# Nanobody design against a RelE/StbE family toxin

The target is an addiction module toxin of the RelE/StbE family, from Desulfovibrionaceae: MLQIHWKADARKDLLSILGFIGNDNPEAARKLKVDLESRVDGLLEFPKAYKSGRVAGTREMVLSANYIVVYAESSDQIIILRILHSARMYP

The starting binder is a 122-residue nanobody (VHH): QVQLVESGGGLVQPGGSLRLSCAASGRTFSSDDDVLMAWFRQAPGQGLEAVATIDLRDSTTYYADSVKGRFTISRDNSKNTLYLQMNSLRAEDTAVYYCAAIVMTGPFGLYWGQGTLVTVSS

The predicted pose of the binder on its target:
């Protein structure tokens, strides 16, 4: 059974993003909530749907125009590594 | 349907204490769940700030620097209720406090309460 795990950095990323968006743009916050709920669950169904990420062994899921989710997948789990602003340099 | 209802806000003097509660319904959250619960606050004219979080699996907590040593987040699993104990309150703690629950594994879910007002004033 495929399961989703969130690394500590991804949890911190999520909390920071929720605070930032909630401050300035209620419509963007509502849209991000909907996008998170639909797209994260979509990884359970199609874990290889997104292109290879900038770091070997990862993939990048477009969450919205402004955010990407960096994740890795295997036969039994999906590991959410980061949620980043799409213009941000990383690793 | 998951609902979060905050209570325990009110008027308190500087240096005082207050305990906020967040009752969850529609789902029981336990230490077997991958759920992160948090308190956010929004002061008048300010942005939303995450003040405390707790990971229900291992009880790991995180606090904003502005509240460390004064606020304690905790959970009563038997009552499906999250708490925020606020001690040594200051005027800058005046805000609407929101409870949030984030279901980190499928189905992913973000849930917010409607908020409870805390006013710290002489």
């Amino acid at each position: 059974m495929l399961q989703i795990h969130w690394k500590a950095d991804a949890r911190k990323d999520l909390l920071s993003i929720l605070g930032f968006i909630g401050n300035d743009n209620p419509e963007a916050a509502r849209k991000l909530k909907v996008d998170l709920e639909s797209r994260v669950d979509g990884l359970l169904e199609f874990p290889k749907a997104y292109k290879s990420g900038r770091v070997a062994g990862t993939r990048e899921m477009v969450l919205s125009a402004n955010y990407i989710v960096v994740y890795a997948e295997s036969s039994d789990q999906i590991i959410i590594l980061r949620i980043l602003h799409s213009a941000r340099m990383y690793p | 349907q998951v609902q979060l209802v905050e209570s325990g806000g009110g008027l308190v003097q500087p240096g005082g204490s207050l305990r906020l509660s967040c009752a969850a319904s529609g789902r029981t959250f336990s230490s077997d769940d991958d759920v992160l619960m948090a308190w956010f606050r929004q002061a008048p004219g300010q942005g939303l700030e995450a003040v405390a979080t707790i990971d229900l699996r291992d009880s790991t907590t995180y606090y904003a620097d502005s509240v460390k040593g004064r606020f304690t987040i905790s959970r009563d699993n038997s009552k499906n209720t999250l708490y925020l104990q606020m001690n040594s309150l200051r005027a800058e703690d005046t805000a609407v406090y929101y409870c949030a629950a984030i279901v980190m594994t499928g189905p992913f879910g973000l849930y917010w309460g409607q908020g409870t007002l805390v006013t710290v004033s002489s």

The site is mostly helical. The target's Leu14, Leu15, Leu18, Leu36 and Val40 form a nonpolar surface with the strand residue Trp6, bordered by the charged Arg11, Lys33, Glu37 and Asp41. Numbering runs sequentially along each chain and follows no antibody scheme.

All structures and outcomes here come from computation, and none has been measured in an experiment. Each candidate is built on the best design so far, called the reference, and replaces it only by coming out ahead.

## CDR3 and the surface around target Trp6 and Leu14

The first candidate has tyrosine in place of the binder's Phe108. This CDR3 residue lies against target Trp6, Leu14, Leu36, Glu37 and Val40, and its backbone hydrogen-bonds to Asp41. The substitution is predicted to weaken binding. No reliable pose emerges, but the added hydroxyl is probably costly to bury among largely nonpolar neighbours.

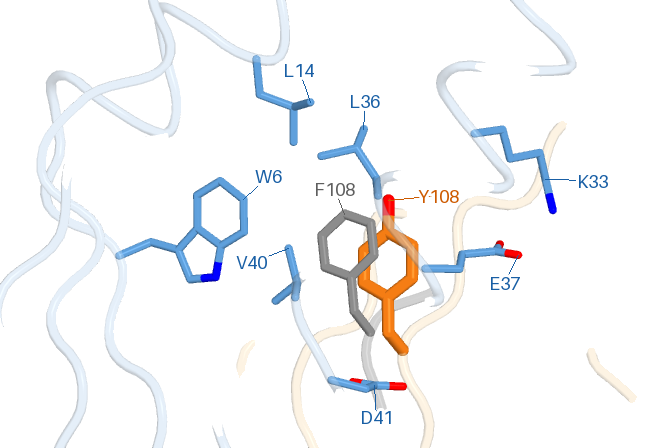
Tyrosine (orange) in place of Phe108 (gray), overlaid on the reference pose, with target residues including Trp6, Leu14 and Val40 in blue. The close-ups each come from a single predicted structure, whose polar contacts are dashed; some don't hold up in repeat predictions, and the text doesn't count them.

Arginine in place of Phe108 trades the same ring for a flexible, positively charged chain. It scores far below the reference, and its placement is uncertain. Although target Glu37 and Asp41 are close, they apparently cannot compensate for putting a charge on this hydrophobic patch.

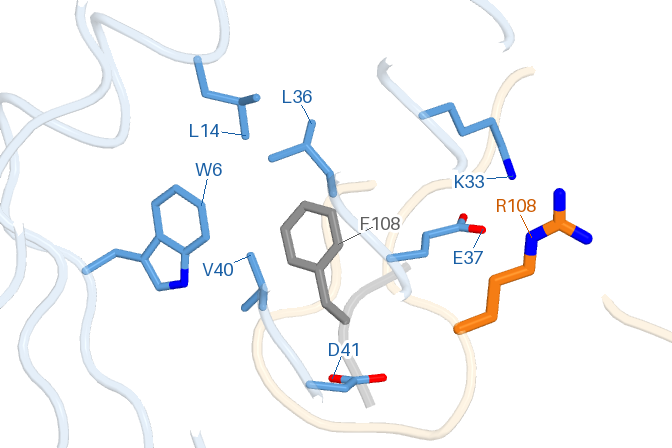
Arginine in place of Phe108, overlaid on the reference pose near target Trp6, Glu37 and Asp41.

Phenylalanine in place of Met104 changes a CDR3 residue that rests on target Trp6 and Arg11 and makes a backbone hydrogen bond to Trp6. This is predicted to strengthen binding and is carried forward. Those contacts persist, although binder Thr53 leaves target Leu15 and binder Asp55 loses its salt bridge to Arg11. A rigid, flat ring may fit against tryptophan and arginine better than methionine does.

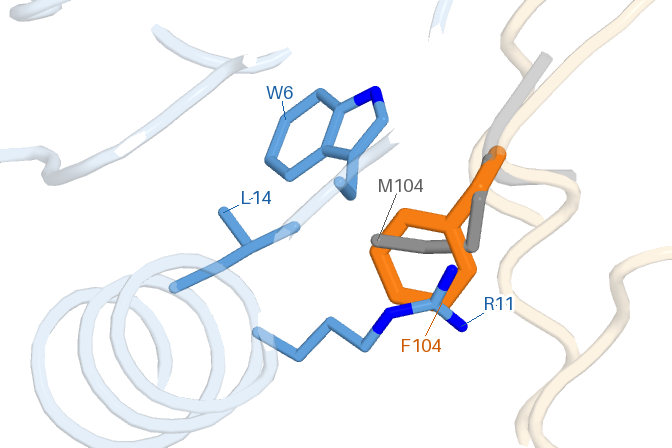
Phenylalanine in place of Met104, beside target Trp6, Arg11 and Leu14.

Next comes isoleucine in place of Leu110, a CDR3 residue touching target Leu18 and Lys33, with a backbone hydrogen bond to Glu37. The candidate comes out ahead in the prediction and becomes the reference. Ile110 keeps these contacts, reaches target Leu14 and adds a backbone hydrogen bond to Lys33. Branching nearer the backbone may improve the fit and steady the loop.

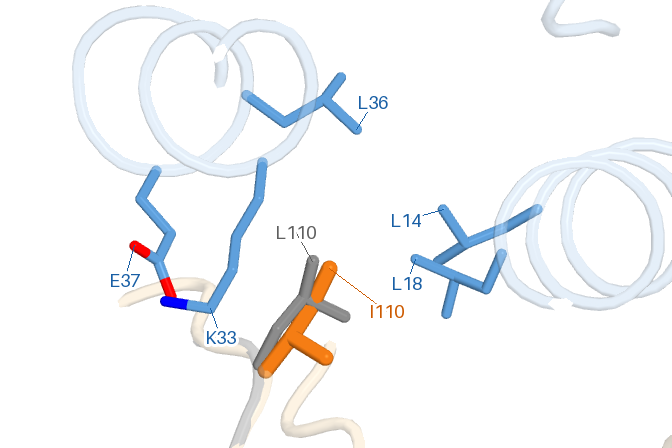
Isoleucine in place of Leu110, among target Leu14, Leu18, Lys33 and Glu37.

Tyrosine in place of Phe108 returns on this new background, where the ring still meets target Trp6, Leu14, Leu36 and Glu37. It is expected to hurt greatly, and the complex cannot be modelled with confidence. The changes at binder positions 104 and 110 seem to offer the hydroxyl no better home.

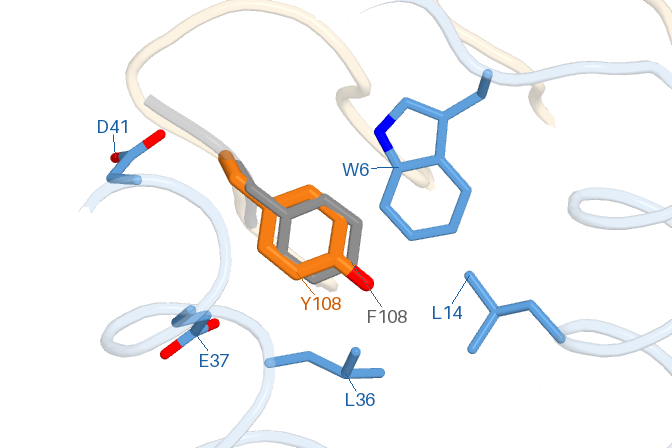
Tyrosine in place of Phe108, with target Trp6, Leu14, Leu36 and Glu37.

## The rim and centre of the interface

In CDR1, isoleucine in place of the binder's Leu36 reshapes a side chain lying on target Leu15. The candidate scores about level with the reference and is not kept. Ile36 only grazes target Arg11, while binder Phe40 and Ile102 lose contact with Leu15 and Leu14 respectively. These contacts may contribute little.

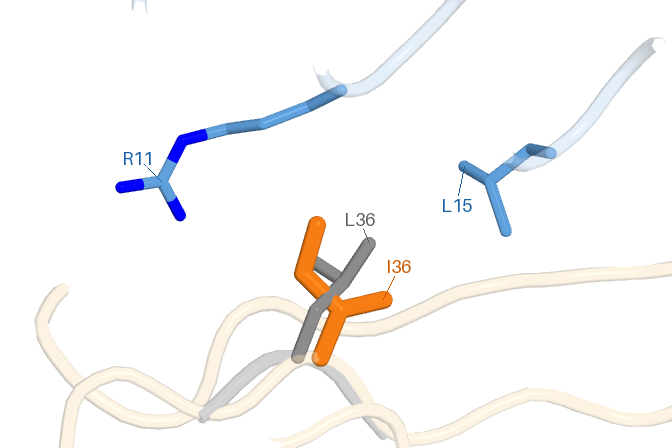
Isoleucine in place of binder Leu36, near target Arg11 and Leu15.

Serine in place of Thr105 removes a methyl group from a CDR3 residue that just brushes target Ile4. The prediction is essentially unchanged, so threonine stays. Serine makes the same faint contact, suggesting that the methyl does little at the interface.

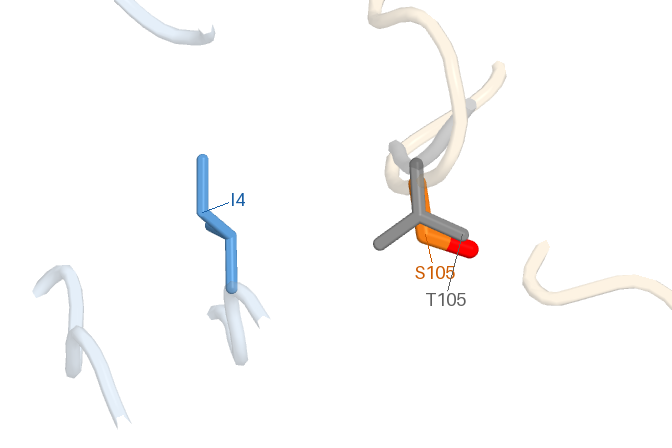
Serine in place of Thr105, next to target Ile4.

Aspartate in place of Val103 puts a charge at a CDR3 position with no lasting target contact. It is inferior by the score. The aspartate finds no partner either. Binder Phe104 loses its backbone bond to target Trp6 and binder Leu48 leaves Gly19, although Phe104 gains target Leu14 and binder Phe40 gains Leu18. The cost may be indirect, through a change in loop shape.

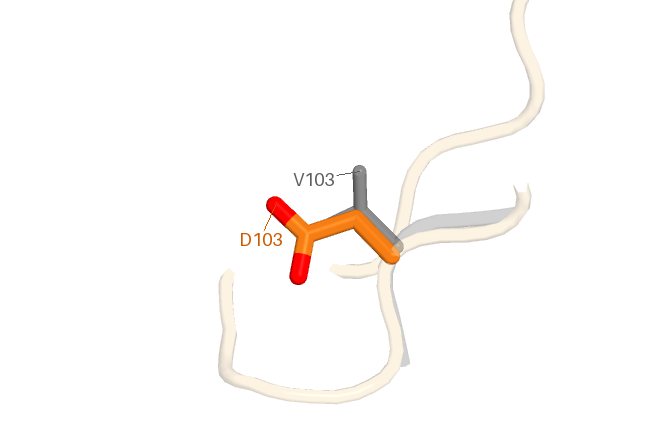
Aspartate in place of Val103, with no target residue near enough to show.

Threonine in place of the binder's Leu36 sets a smaller, polar residue where leucine meets target Leu15. The predicted effect is neutral, and leucine remains. Thr36 has no consistent target contact, and binder Ile102 slips off Leu14. As with isoleucine, the leucine's packing appears dispensable.

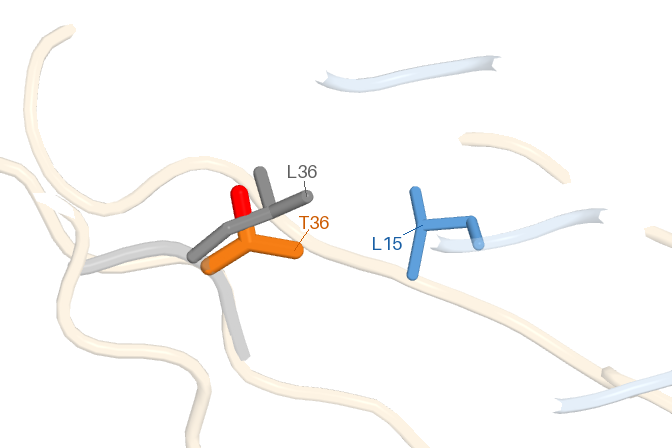
Threonine in place of binder Leu36, near target Leu15.

Histidine in place of Phe108 offers a smaller, more polar ring to the patch formed by target Trp6, Leu14, Leu36 and Glu37. It comes out far behind in the prediction, without a dependable pose. Taken with tyrosine, this suggests that being aromatic is not enough and that the ring should also be nonpolar.

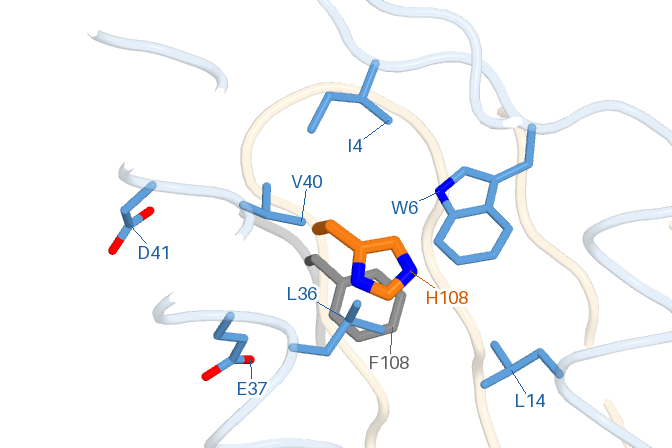
Histidine in place of Phe108, among target Trp6, Leu14, Leu36 and Val40.

## The loops facing target Arg11, Glu37 and Asp41

One candidate combines glutamate in place of Asp34, tyrosine in place of Leu36 and serine in place of Gly109. In the reference, these binder residues respectively form a salt bridge with target Arg11, lie on Leu15 and skim Glu37. The combination is predicted to weaken binding sharply. With no trustworthy structure and three simultaneous changes, the cause cannot be assigned.

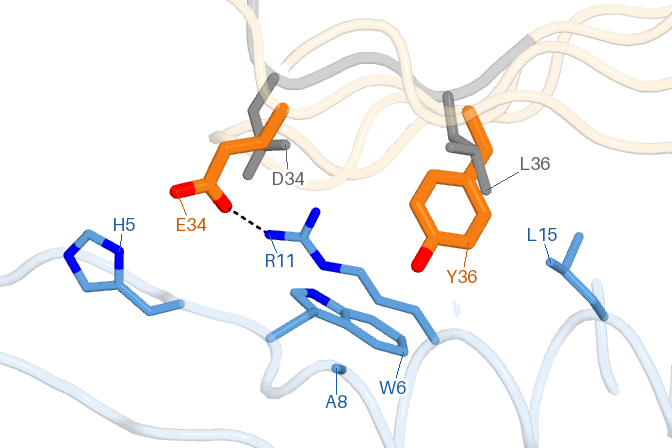
Glutamate in place of Asp34 and tyrosine in place of binder Leu36, near target Trp6, Arg11 and Leu15.

Another has glutamate in place of Asp55 in CDR2, with proline in place of Gly106 and arginine in place of Gly109 in CDR3. Asp55 and Gly109 make only glancing contact with target Arg11 and Glu37 respectively, and Gly106 has no steady partner. The candidate scores above the reference, and all three substitutions are carried forward.

Pro106 now sits against target Ile4 and Leu44, while Arg109 lies along Glu37 and forms a salt bridge with Asp41. Glu55 stays marginal. Target Leu14 passes from binder Ile110 to Phe104, which loses its backbone bond to Trp6. Added nonpolar contact, charge pairing and a stiffer loop could all contribute, but no substitution is tested alone.

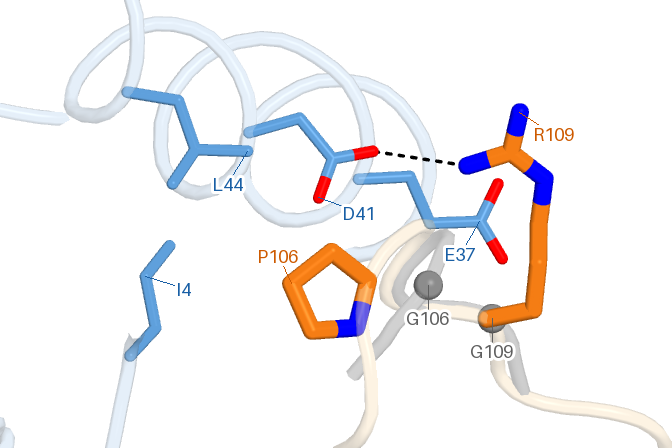
Proline in place of Gly106 and arginine in place of Gly109, with target Ile4, Glu37, Asp41 and Leu44.

Leucine in place of Phe104 comes together with lysine in place of both Pro107 and Phe108. Between them, the two rings cover target Trp6, Arg11, Leu14, Leu36 and Glu37, while the proline scarcely reaches Asp41. The result is far inferior by the score and yields no convincing pose. Lys108 is a plausible cause, given the result for arginine there, but the other changes may add to it.

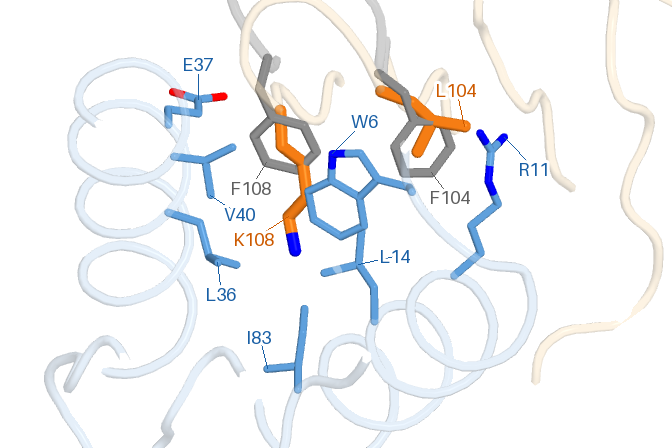
Lysine in place of Phe108 and leucine in place of Phe104, overlaid on the reference pose near target Trp6, Arg11 and Leu14.

Glutamine in place of Ile110 alters a residue that contacts target Leu18 and Lys33 and makes backbone hydrogen bonds to Lys33 and Glu37. It is expected to hurt. The Leu18 contact and the bond to Lys33 disappear, as does the salt bridge from binder Arg109 to Asp41. A polar amide probably covers the target's leucine poorly.

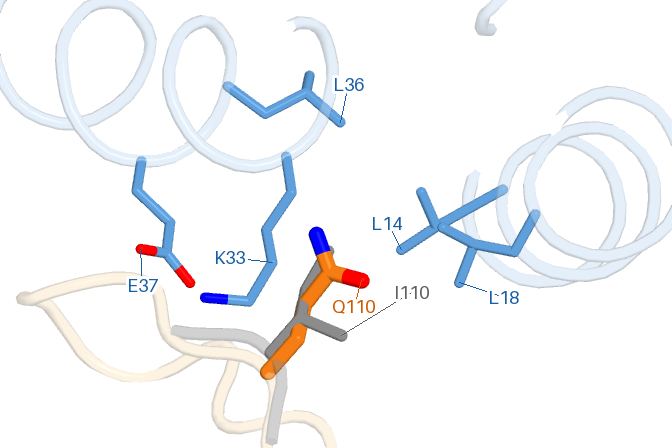
Glutamine in place of Ile110, beside target Leu18, Lys33 and Glu37.

## The contacts from target Arg11 across to Leu44

The next candidate carries tyrosine in place of Asp34, isoleucine in place of Pro106 and aspartate in place of Ile110. Asp34 pairs with target Arg11, Pro106 meets Ile4 and Leu44, and Ile110 engages Leu18, Lys33 and Glu37. It scores far below the reference, with its binding mode unresolved. Removing a charge pair and bringing an acid up to Leu18 could both be costly, though their effects are not separated.

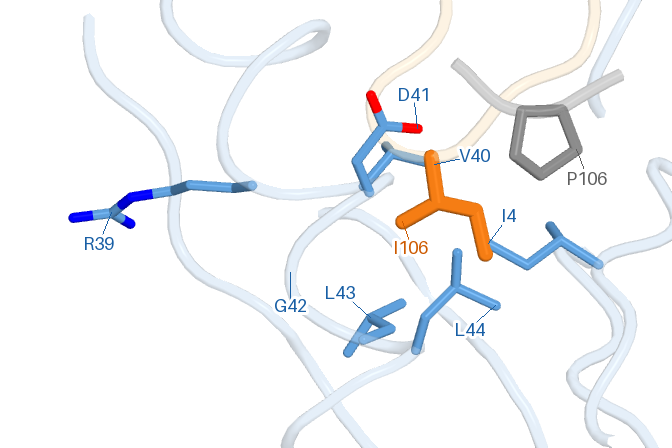
Isoleucine in place of Pro106, overlaid on the reference pose near target Ile4, Val40 and Leu44.

Glutamine in place of Glu55 removes the charge from a binder residue at the fringe of target Arg11. The prediction is roughly a tie, and glutamate is retained. Gln55 hydrogen-bonds to Arg11, but binder Pro106 leaves Ile4 and binder Arg109 loses its salt bridge to Asp41. The gain and losses may cancel.

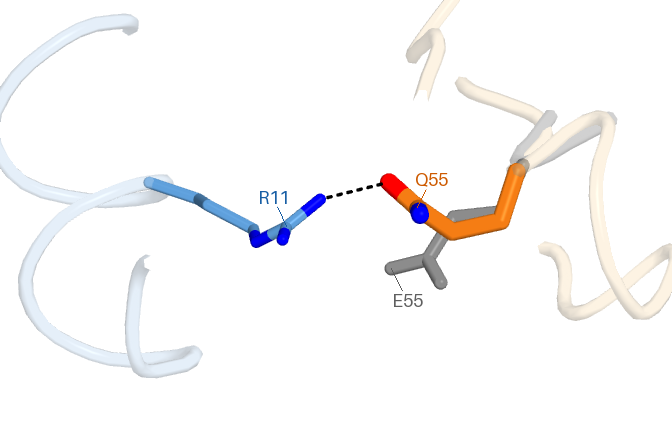
Glutamine in place of Glu55, next to target Arg11.

Glutamate in place of Asp34, the partner of target Arg11, is now combined with valine in place of both Phe104 and Phe108, whose rings share target Trp6 and Leu14. This is predicted to weaken binding greatly. Glu34 keeps the salt bridge, Val104 still touches Trp6, and Val108 meets target Leu36, Glu37 and Val40, but neither valine reaches Leu14. Among other shifts, binder Ile102 also leaves Leu14 and binder Trp112 leaves Leu18. The valines are probably too small to fill the space the rings occupy.

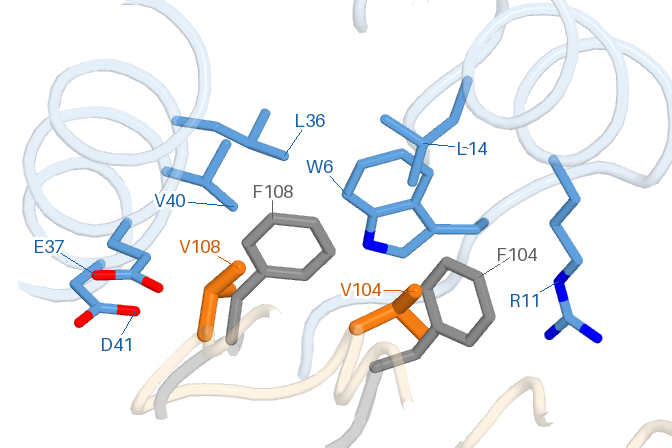
Valine in place of both Phe104 and Phe108, among target Trp6, Arg11, Leu14 and Val40.

Leucine in place of Phe104, arginine in place of Pro106 and lysine in place of Arg109 arrive together. Phe104 covers target Trp6, Arg11 and Leu14, Pro106 touches Ile4 and Leu44, and Arg109 engages Glu37 and Asp41. The candidate comes out behind in the prediction. Leu104 regains the backbone bond to Trp6 but misses Leu14, Arg106 gives up Ile4 while pairing with target Glu45, and Lys109 lacks the bridge to Asp41. The new interactions seem not to repay those lost.

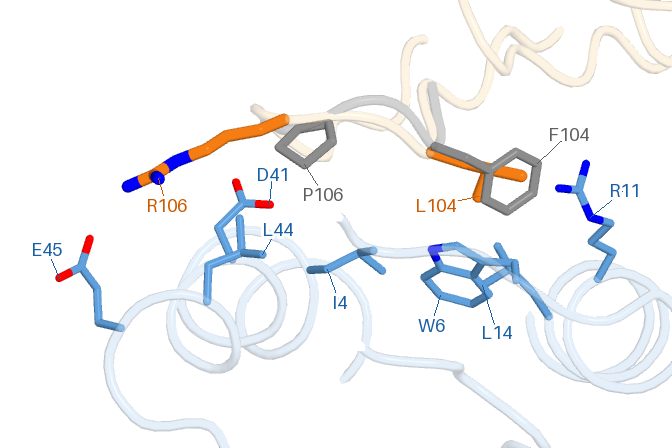
Leucine in place of Phe104 and arginine in place of Pro106, with target Trp6, Leu14, Leu44 and Glu45.

A further candidate has isoleucine in place of Asp34, alanine in place of Pro106 and leucine in place of Pro107. The old residues respectively pair with target Arg11, rest on Ile4 and Leu44, and lightly touch Asp41. It is expected to hurt severely. No pose is firm enough to explain why, though isoleucine cannot form the salt bridge and losing both prolines may loosen CDR3.

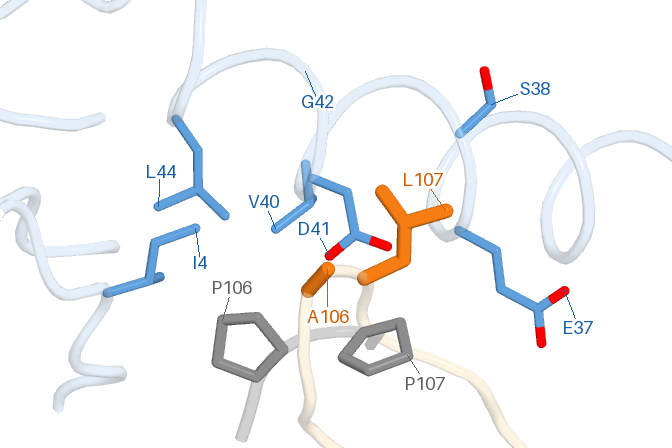
Alanine in place of Pro106 and leucine in place of Pro107, overlaid on the reference pose near target Ile4, Asp41 and Leu44.

## The interface as a whole

The best design carries Glu55, Phe104, Pro106, Arg109 and Ile110 as its substitutions. It scores far above the starting nanobody, and its interface is predicted with confidence.

Its sequence is: QVQLVESGGGLVQPGGSLRLSCAASGRTFSSDDDVLMAWFRQAPGQGLEAVATIELRDSTTYYADSVKGRFTISRDNSKNTLYLQMNSLRAEDTAVYYCAAIVFTPPFRIYWGQGTLVTVSS

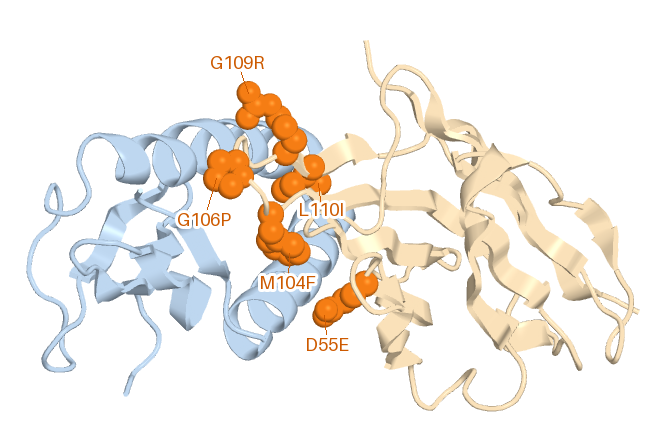
The final complex, with the target in pale blue, the binder in pale orange and the substituted side chains as orange spheres.

The predictions favor a binder whose CDR3 covers the target's nonpolar surface with large hydrophobic side chains. That means phenylalanine at 108 against target Trp6, Leu14 and Leu36, another at 104 against Trp6, Arg11 and Leu14, and isoleucine at 110 against Leu18 and Lys33. Binder Ile102 and the framework residues Phe40, Leu48 and Trp112 extend this cover.

At the edges, the favored design pairs binder Asp34 with target Arg11 and binder Arg109 with Asp41, and sets Pro106 on target Ile4 and Leu44, although these positions are varied only in combinations. Binder positions 36, 55 and 105 tolerate the modest single changes tried, without benefit. The predictions argue against a polar or charged group at 108, even one added hydroxyl, as well as a polar residue at 110 and aspartate at 103. Combinations that replace both phenylalanines also fare poorly.